# Edits to a nanobody directed at a Campbellbacteria response regulatory domain

The target is a response regulatory domain-containing protein from Candidatus Campbellbacteria, possibly a single domain of it: MKKTILIIEDFAELLRLWKKLLSNEAFVLTAETLQQAEELFQRHKKEIDLIAVDGEVNGPVNNTVILIKKITEEFPSAKILAISGDDNNNKILINAGCGHSVTKPDTWKKIAELLA

The starting nanobody, numbered sequentially rather than by an antibody scheme, is: EVQLVESGGGLVQPGGSLRLSCAASGRTEGILIMGWFRQAPGKGRELVASIMGFPEAKYYPDSVEGRFTISRDNAKRMVYLQMNSLRAEDTAVYYCAAYGLNRDGRYRLYWGQGTQVTVSS

This is the structural model for those sequences.
Amino acid sequence: MKKTILIIEDFAELLRLWKKLLSNEAFVLTAETLQQAEELFQRHKKEIDLIAVDGEVNGPVNNTVILIKKITEEFPSAKILAISGDDNNNKILINAGCGHSVTKPDTWKKIAELLA
Amino acid sequence: EVQLVESGGGLVQPGGSLRLSCAASGRTEGILIMGWFRQAPGKGRELVASIMGFPEAKYYPDSVEGRFTISRDNAKRMVYLQMNSLRAEDTAVYYCAAYGLNRDGRYRLYWGQGTQVTVSS
Repeated sequence: MKKTILIIEDFAELLRLWKKLLSNEAFVLTAETLQQAEELFQRHKKEIDLIAVDGEVNGPVNNTVILIKKITEEFPSAKILAISGDDNNNKILINAGCGHSVTKPDTWKKIAELLA
Repeated sequence: EVQLVESGGGLVQPGGSLRLSCAASGRTEGILIMGWFRQAPGKGRELVASIMGFPEAKYYPDSVEGRFTISRDNAKRMVYLQMNSLRAEDTAVYYCAAYGLNRDGRYRLYWGQGTQVTVSS
């Protein structure tokens, strides 16, 4: 059966393209805002196998750290992939609770790898 | 940092075809997504087509699916929009867009100046 992923990213076209690349391998939930991400997480947390989260969603760099910590506290077994533009920002997201990290160009490949 | 220049717009009859071109220059190495948007008078900009490079993925809204094709030539740093079976409602200014990594390490959306496409009966 296909696994379920939640991708949190504020650029809709990137979400559309990532969803298209991954649709044969996963059910893809997408959130463009932190509010949408929270709502989808609460609704689907027992079903979600992987959460991919950009460090920046409609705000300052690393503004998703609070959400990551909340997910980790509420769902400690959650597999969380950090998406960032550079390695230093990825380290901040790893320290917040993400178990994996990737840059934007490699994100779709890393997601596919983690679902395998 | 990225400059985009569109060409190929013009006047065409319904059912006709046009090919738009977009030349990218500047810091093109950081571009992740290229696309075309359009804006009709009094309306907002709407996506027409987008393309991501590796692996190649393309997206079209229902309004143009099957009629428009986005493609690119990486060696020439060009992106194209082949528009077939044109309709009056396709009349708009068409903008090339690029989503790419900027000097400050953040992704930005860059726009061209636009090229007019007019479909008149």

All structures and binding effects here are computed, not measured, and may be mistaken.

(1) The first candidate, I33V, shortens a CDR1 side chain that lies against the target's Phe11, Leu14 and Leu17. The edit is predicted to strengthen binding and becomes the baseline. Val33 keeps Phe11 and Leu17 but gives up Leu14. Since the gain comes with less contact, the smaller branched residue may simply fit this hydrophobic patch more easily.

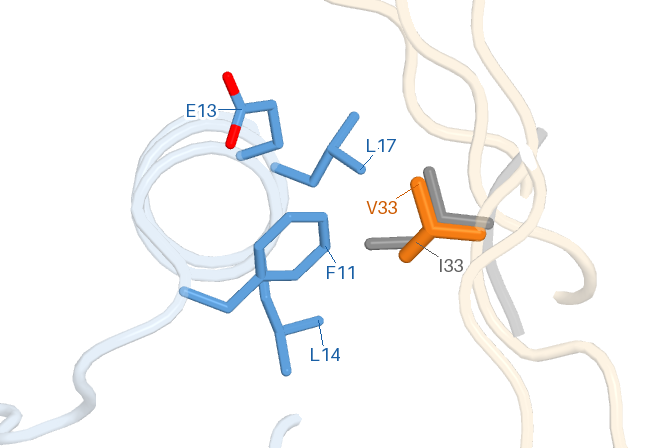
I33V beside target Phe11, Glu13, Leu14 and Leu17, with the old side chain gray, the new one orange and target residues blue. Here and below, any dashes link polar atoms that lie close in one sampled model; the text goes by what most predictions agree on, which may be fewer bonds.

(2) Y99M/R106T alters CDR3, where Tyr99 touches target Phe11 and hydrogen-bonds to Lys104, while Arg106 forms a salt bridge with target Glu56. The result is a large predicted loss, and the baseline stands. The candidate cannot be placed reliably on the target. Methionine lacks the hydroxyl and threonine the charge, so either polar link could matter.

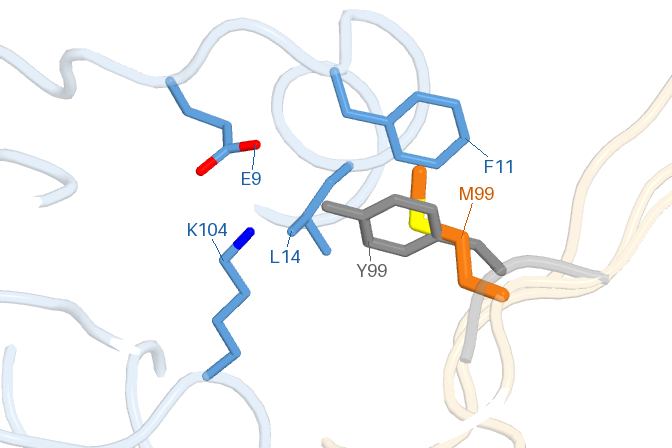
Y99M laid onto the baseline pose, near target Glu9, Phe11, Leu14 and Lys104.

(3) In M52L/R106K, the outgoing CDR2 methionine touches target Leu17, Trp18 and Leu21, and the arginine pairs with Glu56. Predicted binding is essentially unchanged, so neither edit is kept. Leu52 reaches only Leu17, and Lys106 merely grazes target Glu56 and Val61. The lost contacts may be dispensable, or the edits may offset each other.

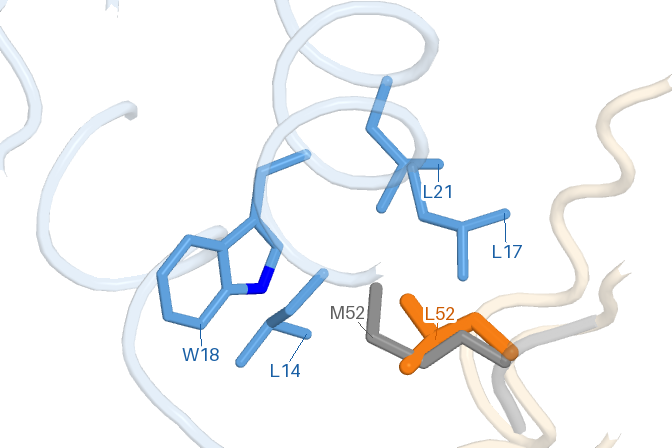
M52L with target Leu14, Leu17, Trp18 and Leu21.

(4) G53V/Y107W changes a CDR2 glycine with no lasting target contact and a CDR3 tyrosine resting against target Lys104. Predicted binding is improved, and both edits enter the baseline. Trp107 spans target Lys104 and Pro105, while Val53 makes no consistent contact. The larger ring plausibly covers more nonpolar surface, although valine could contribute by stiffening its loop.

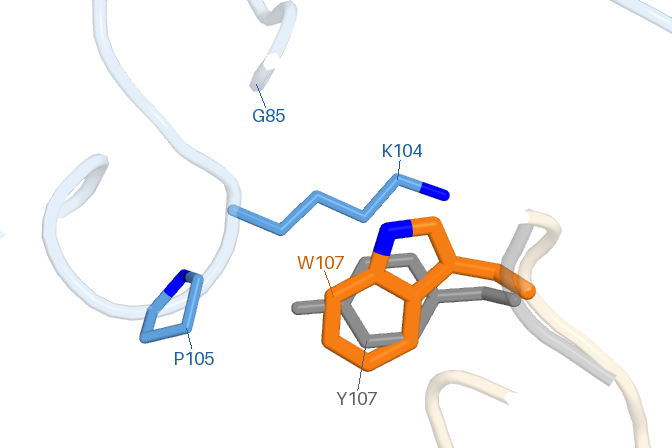
Y107W near target Gly85, Lys104 and Pro105.

(5) M52L/A57V edits CDR2, where Met52 now contacts target Leu17 and Leu21, and Ala57 only Leu21. The pair gives a predicted gain and is carried forward. Leu52 retains Leu17, while Val57 meets target Leu17, Lys20 and Leu21. Valine's added methyl groups appear to fill space along the target helix, though neither edit is tried alone.

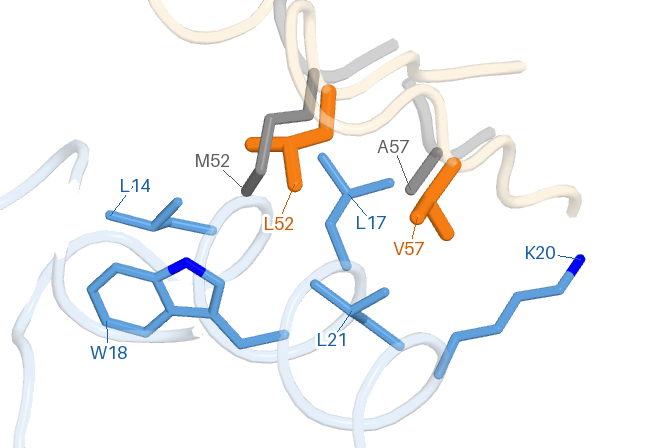
M52L/A57V with target Leu14, Leu17, Trp18, Lys20 and Leu21.

(6) L52R/Y59Q replaces the leucine against target Leu17 and a CDR2 tyrosine against target Arg16. Predicted binding is much weaker, and the baseline is retained. No dependable binding geometry emerges. Arginine would bring charge into a hydrophobic patch, and glutamine removes a flat ring from beside Arg16; either could be responsible.

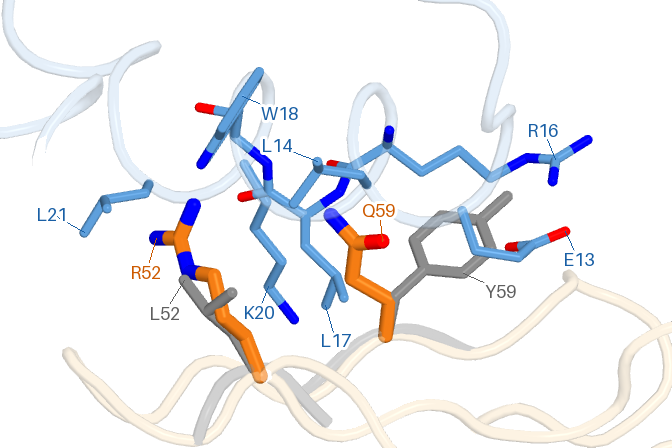
L52R/Y59Q laid onto the baseline pose, with target Glu13, Leu14, Arg16, Leu17, Trp18, Lys20 and Leu21.

(7) The next candidate, V57Y/R106K, exchanges the valine touching target Leu17, Lys20 and Leu21 and the arginine paired with Glu56. It is predicted to weaken binding greatly and is set aside. Lys106 preserves the salt bridge, but Tyr57 holds only Lys20 and Leu21. The binder's Lys58 also loses its backbone hydrogen bond to target Lys20, which binder Tyr59 now touches. Because R106K was tolerated in candidate 3, the likelier cause is a bulky ring displacing this stretch of CDR2.

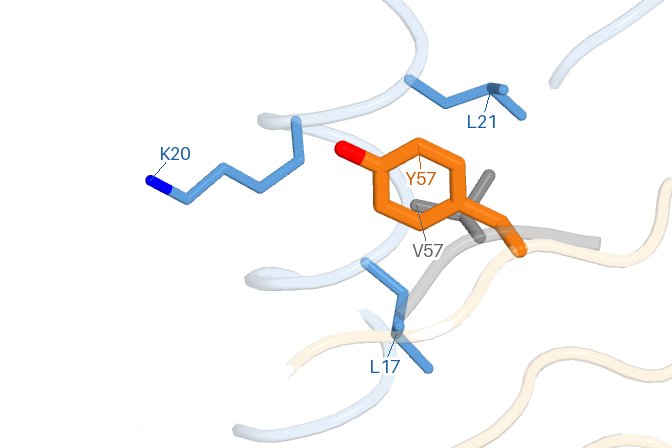
V57Y against target Leu17, Lys20 and Leu21.

(8) Y99W/L109I changes two CDR3 residues that contact target Phe11, the tyrosine also hydrogen-bonding to Lys104. A large predicted loss follows, leaving the baseline in place. Trp99 touches target Phe11 and Glu13 without the hydrogen bond, and Ile109 has no persistent contact. Both the missing hydroxyl and the reduced cover over Phe11 are plausible causes.

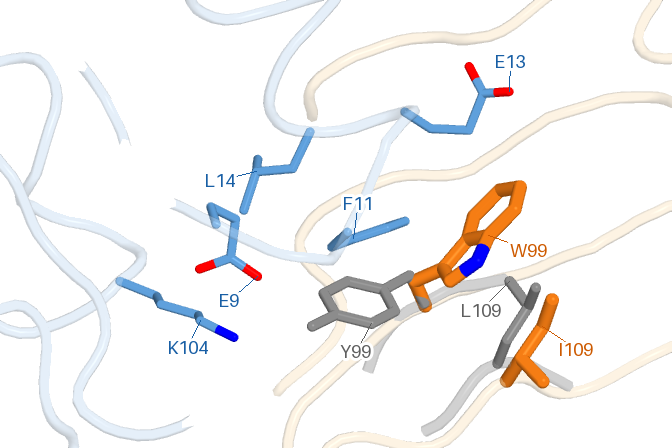
Y99W/L109I with target Glu9, Phe11, Glu13, Leu14 and Lys104.

(9) In L32G/Y59E, the original CDR1 leucine contacts target Leu14, Lys104 and Pro105, and the tyrosine lies along Arg16. Predicted binding is sharply reduced, and the edits are dropped. The modelled placement is uncertain. Glycine removes a side chain linking two parts of the target surface, and any attraction between glutamate and Arg16 seems insufficient to make up for the combined changes.

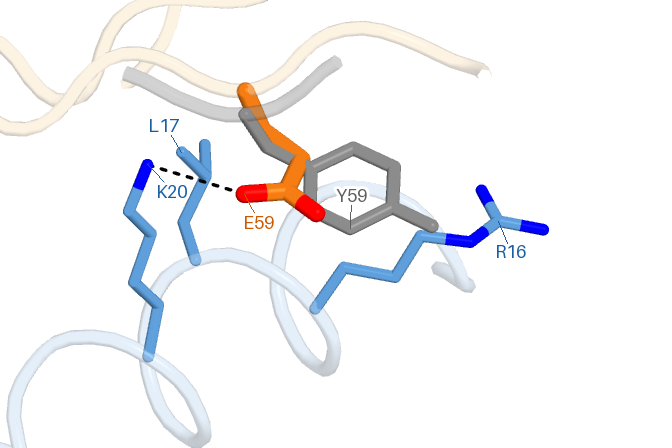
Y59E near target Arg16, Leu17 and Lys20.

(10) L101E/W107Y puts a charge at a CDR3 position without regular target contact and reverts the tryptophan covering target Lys104 and Pro105. Predicted binding stays about level, and the baseline is kept. Glu101 likewise stays off the interface, while Tyr107 touches only Lys104. Unless glutamate compensates, either ring serves here, which cautions against crediting tryptophan alone for candidate 4.

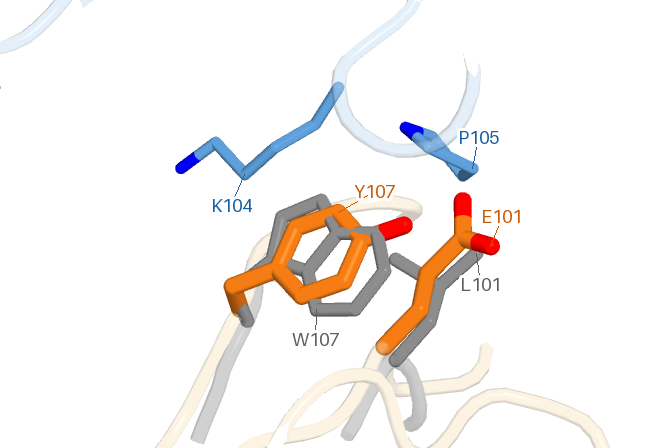
L101E/W107Y with target Lys104 and Pro105.

(11) I51L/K58V concerns two CDR2 residues: Ile51 brushes target Leu17, and Lys58 hydrogen-bonds through its backbone to target Lys20. There is no appreciable predicted change, and neither edit is adopted. Leu51 and Val58 reproduce those contacts. A main-chain bond needs no particular side chain, which probably explains the tolerance at 58.

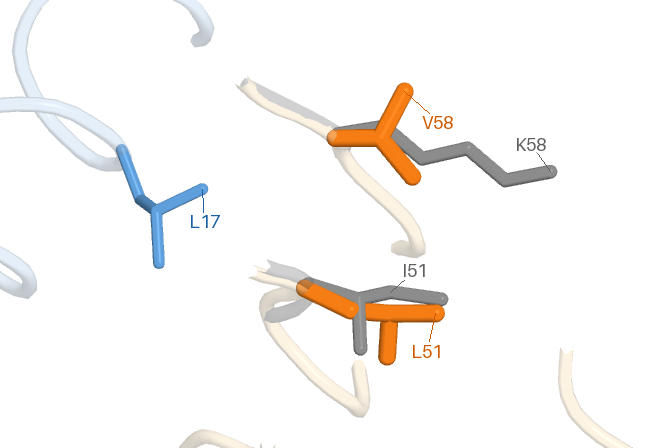
I51L/K58V near target Leu17.

(12) S50I/L52Y enlarges a CDR2 serine in marginal contact with target Glu13 and Leu17, together with the leucine against Leu17. Predicted binding is far weaker, so the baseline holds. Yet contacts multiply: Ile50 presses against Glu13 and Leu17, and Tyr52 meets target Leu14, Leu17, Trp18, Leu21 and Trp108, hydrogen-bonding to Trp18. Binder Tyr99 also gains packing with target Lys104. These contacts do not explain the loss, though crowding is a possibility.

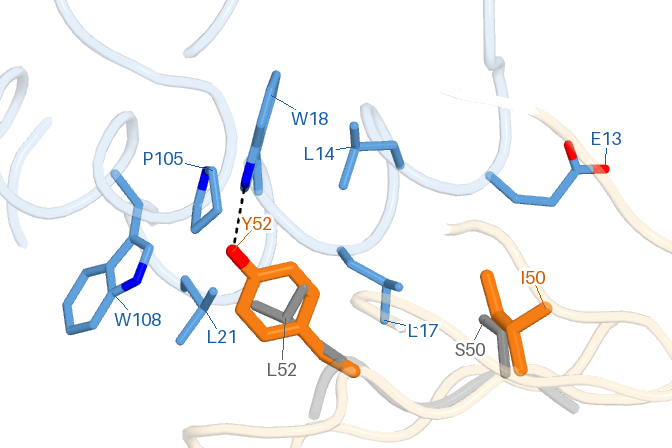
S50I/L52Y with target Glu13, Leu14, Leu17, Trp18, Leu21, Pro105 and Trp108.

(13) L32K/L52F replaces the leucine touching target Leu14, Lys104 and Pro105 and the one touching Leu17. The candidate shows a large predicted loss and is discarded. Its position on the target is poorly defined. Lysine would set a positive charge near target Lys104, and phenylalanine may be too bulky at 52, but the effects cannot be separated.

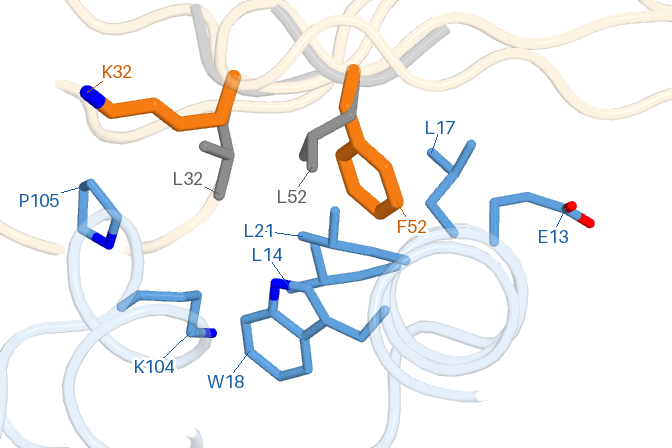
L32K/L52F laid onto the baseline pose, with target Glu13, Leu14, Leu17, Trp18, Leu21, Lys104 and Pro105.

(14) The single edit W107L exchanges the ring over target Lys104 and Pro105 for an aliphatic side chain. It is predicted to weaken binding severely and is not kept. Leu107 touches target Phe11 and Lys104, and its neighbours rearrange. Binder Tyr99 loses its hydrogen bond to Lys104, Leu109 leaves Phe11, and Leu32 leaves Leu14, while binder Val33 picks up Leu14 and Leu101 reaches Pro105. With both tyrosine and tryptophan tolerated, an aromatic ring here appears to organize the surrounding contacts.

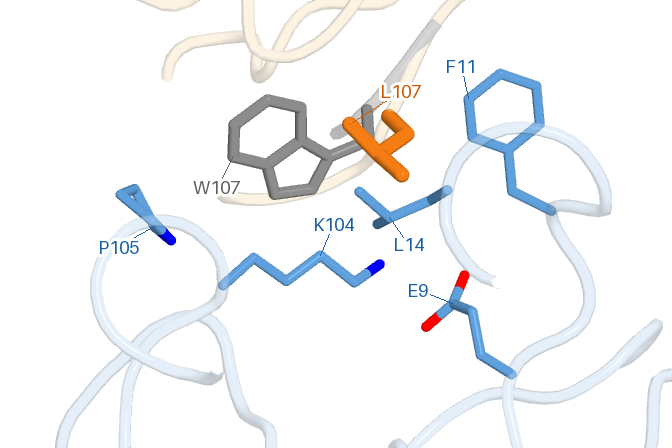
W107L among target Glu9, Phe11, Leu14, Lys104 and Pro105.

(15) P55G/K58R changes the CDR2 proline against target Leu21 and Trp108 and the lysine whose backbone binds target Lys20. Predicted binding is greatly reduced, and the baseline remains. Arg58 keeps the backbone bond, whereas Gly55 only skims Leu21. Since position 58 accepted valine, losing proline's hydrophobic contact and rigidity is the more likely cause.

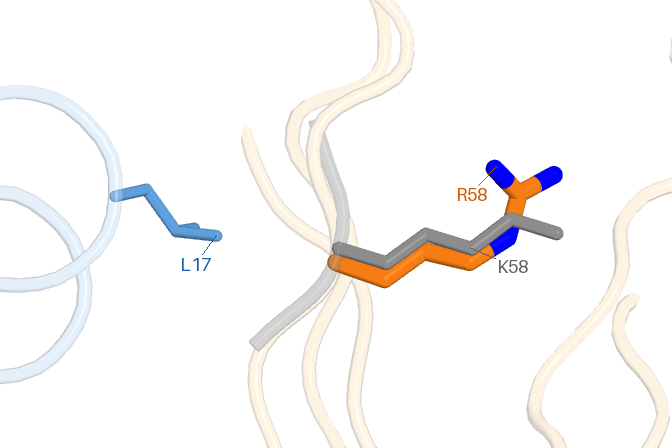
K58R near target Leu17.

(16) L32D/L52M substitutes the leucine contacting target Leu14, Lys104 and Pro105, and restores methionine in place of the leucine against Leu17. The predicted loss is large, and neither edit is retained. No trustworthy complex is obtained. Methionine served at 52 in earlier baselines, so suspicion falls mainly on aspartate, whose charge would be costly to bury beside Leu14 and Pro105 despite the nearby lysine.

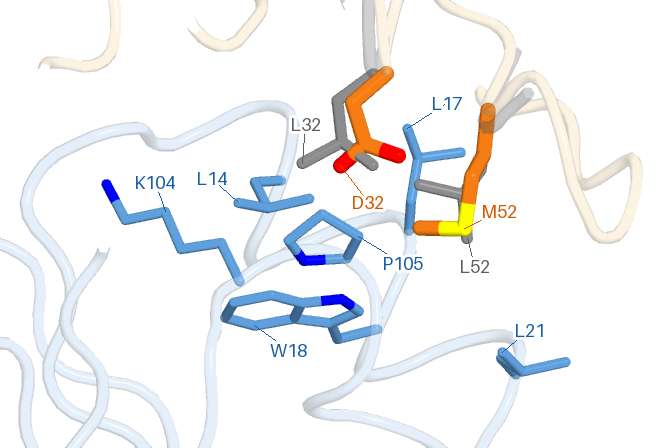
L32D/L52M with target Leu14, Leu17, Trp18, Leu21, Lys104 and Pro105.

(17) L52I swaps the leucine against target Leu17 for its isomer. Predicted binding is much weaker, and leucine stays. Ile52 still touches Leu17, so the contacts offer no explanation. Branching next to the backbone, absent in both leucine and methionine, may fit this site poorly.

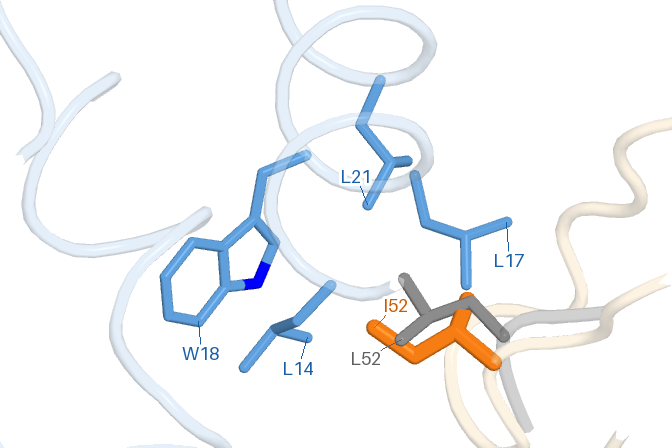
L52I beside target Leu14, Leu17, Trp18 and Leu21.

(18) L52R/F54Y changes the same leucine against target Leu17 and a CDR2 phenylalanine that lightly touches target Trp108. The pair produces a large predicted loss and is not adopted. As in candidate 6, the binding arrangement is unresolved. Their shared arginine suggests that charge is unwelcome at 52, although the added hydroxyl at 54 may contribute.

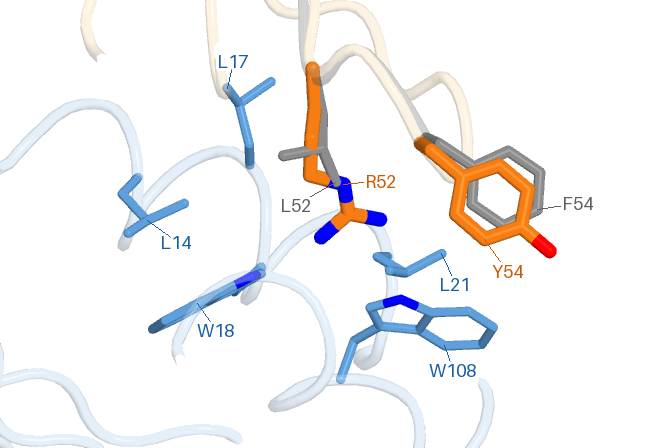
L52R/F54Y laid onto the baseline pose, with target Leu14, Leu17, Trp18, Leu21 and Trp108.

The best design overall is candidate 5, carrying I33V/M52L/G53V/A57V/Y107W. Its interface is modelled with confidence, and its predicted binding is far stronger than that of the starting nanobody. Its sequence is: EVQLVESGGGLVQPGGSLRLSCAASGRTEGILVMGWFRQAPGKGRELVASILVFPEVKYYPDSVEGRFTISRDNAKRMVYLQMNSLRAEDTAVYYCAAYGLNRDGRWRLYWGQGTQVTVSS

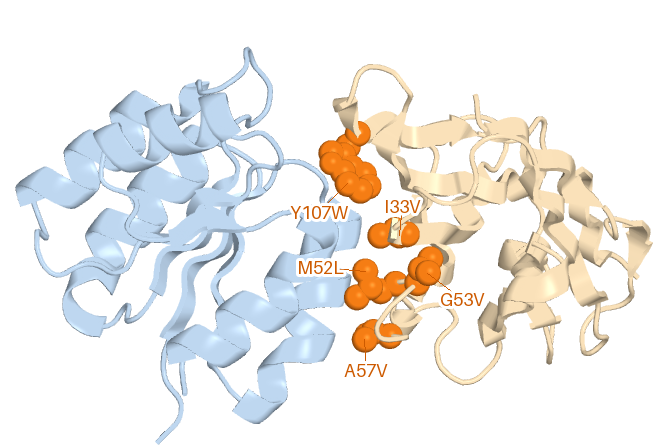
The final complex, with the target pale blue, the binder pale orange and side chains that differ from the start as orange spheres.

The predictions favor closely fitted, modestly sized hydrophobic side chains over the target's Phe11, Leu14, Leu17 and Leu21. In the binder, this means leucine at 32, valine at 33 and 57, leucine or methionine at 52, and proline at 55, which also reaches target Trp108. Around target Phe11, Lys104 and Pro105, they favor an aromatic ring at binder position 107, Tyr99 with its hydrogen bond, and Leu109. Binder Tyr59 lies along target Arg16, framework Phe37 and Leu47 meet target Glu13, and Arg106 pairs with target Glu56, though lysine can be tolerated at 106. Position 58 contributes through its backbone, and positions 51 and 101 appear permissive.

The predictions argue against isoleucine at 52 and leucine at 107, each costly on its own. Paired edits also warn, less certainly, against charge at 32 or 52, glycine at 32 or 55, aromatic bulk at 52 or 57, and replacing Tyr59 or Tyr99. On this surface, predicted binding seems to depend more on the shape of each side chain than on how much of the target it touches.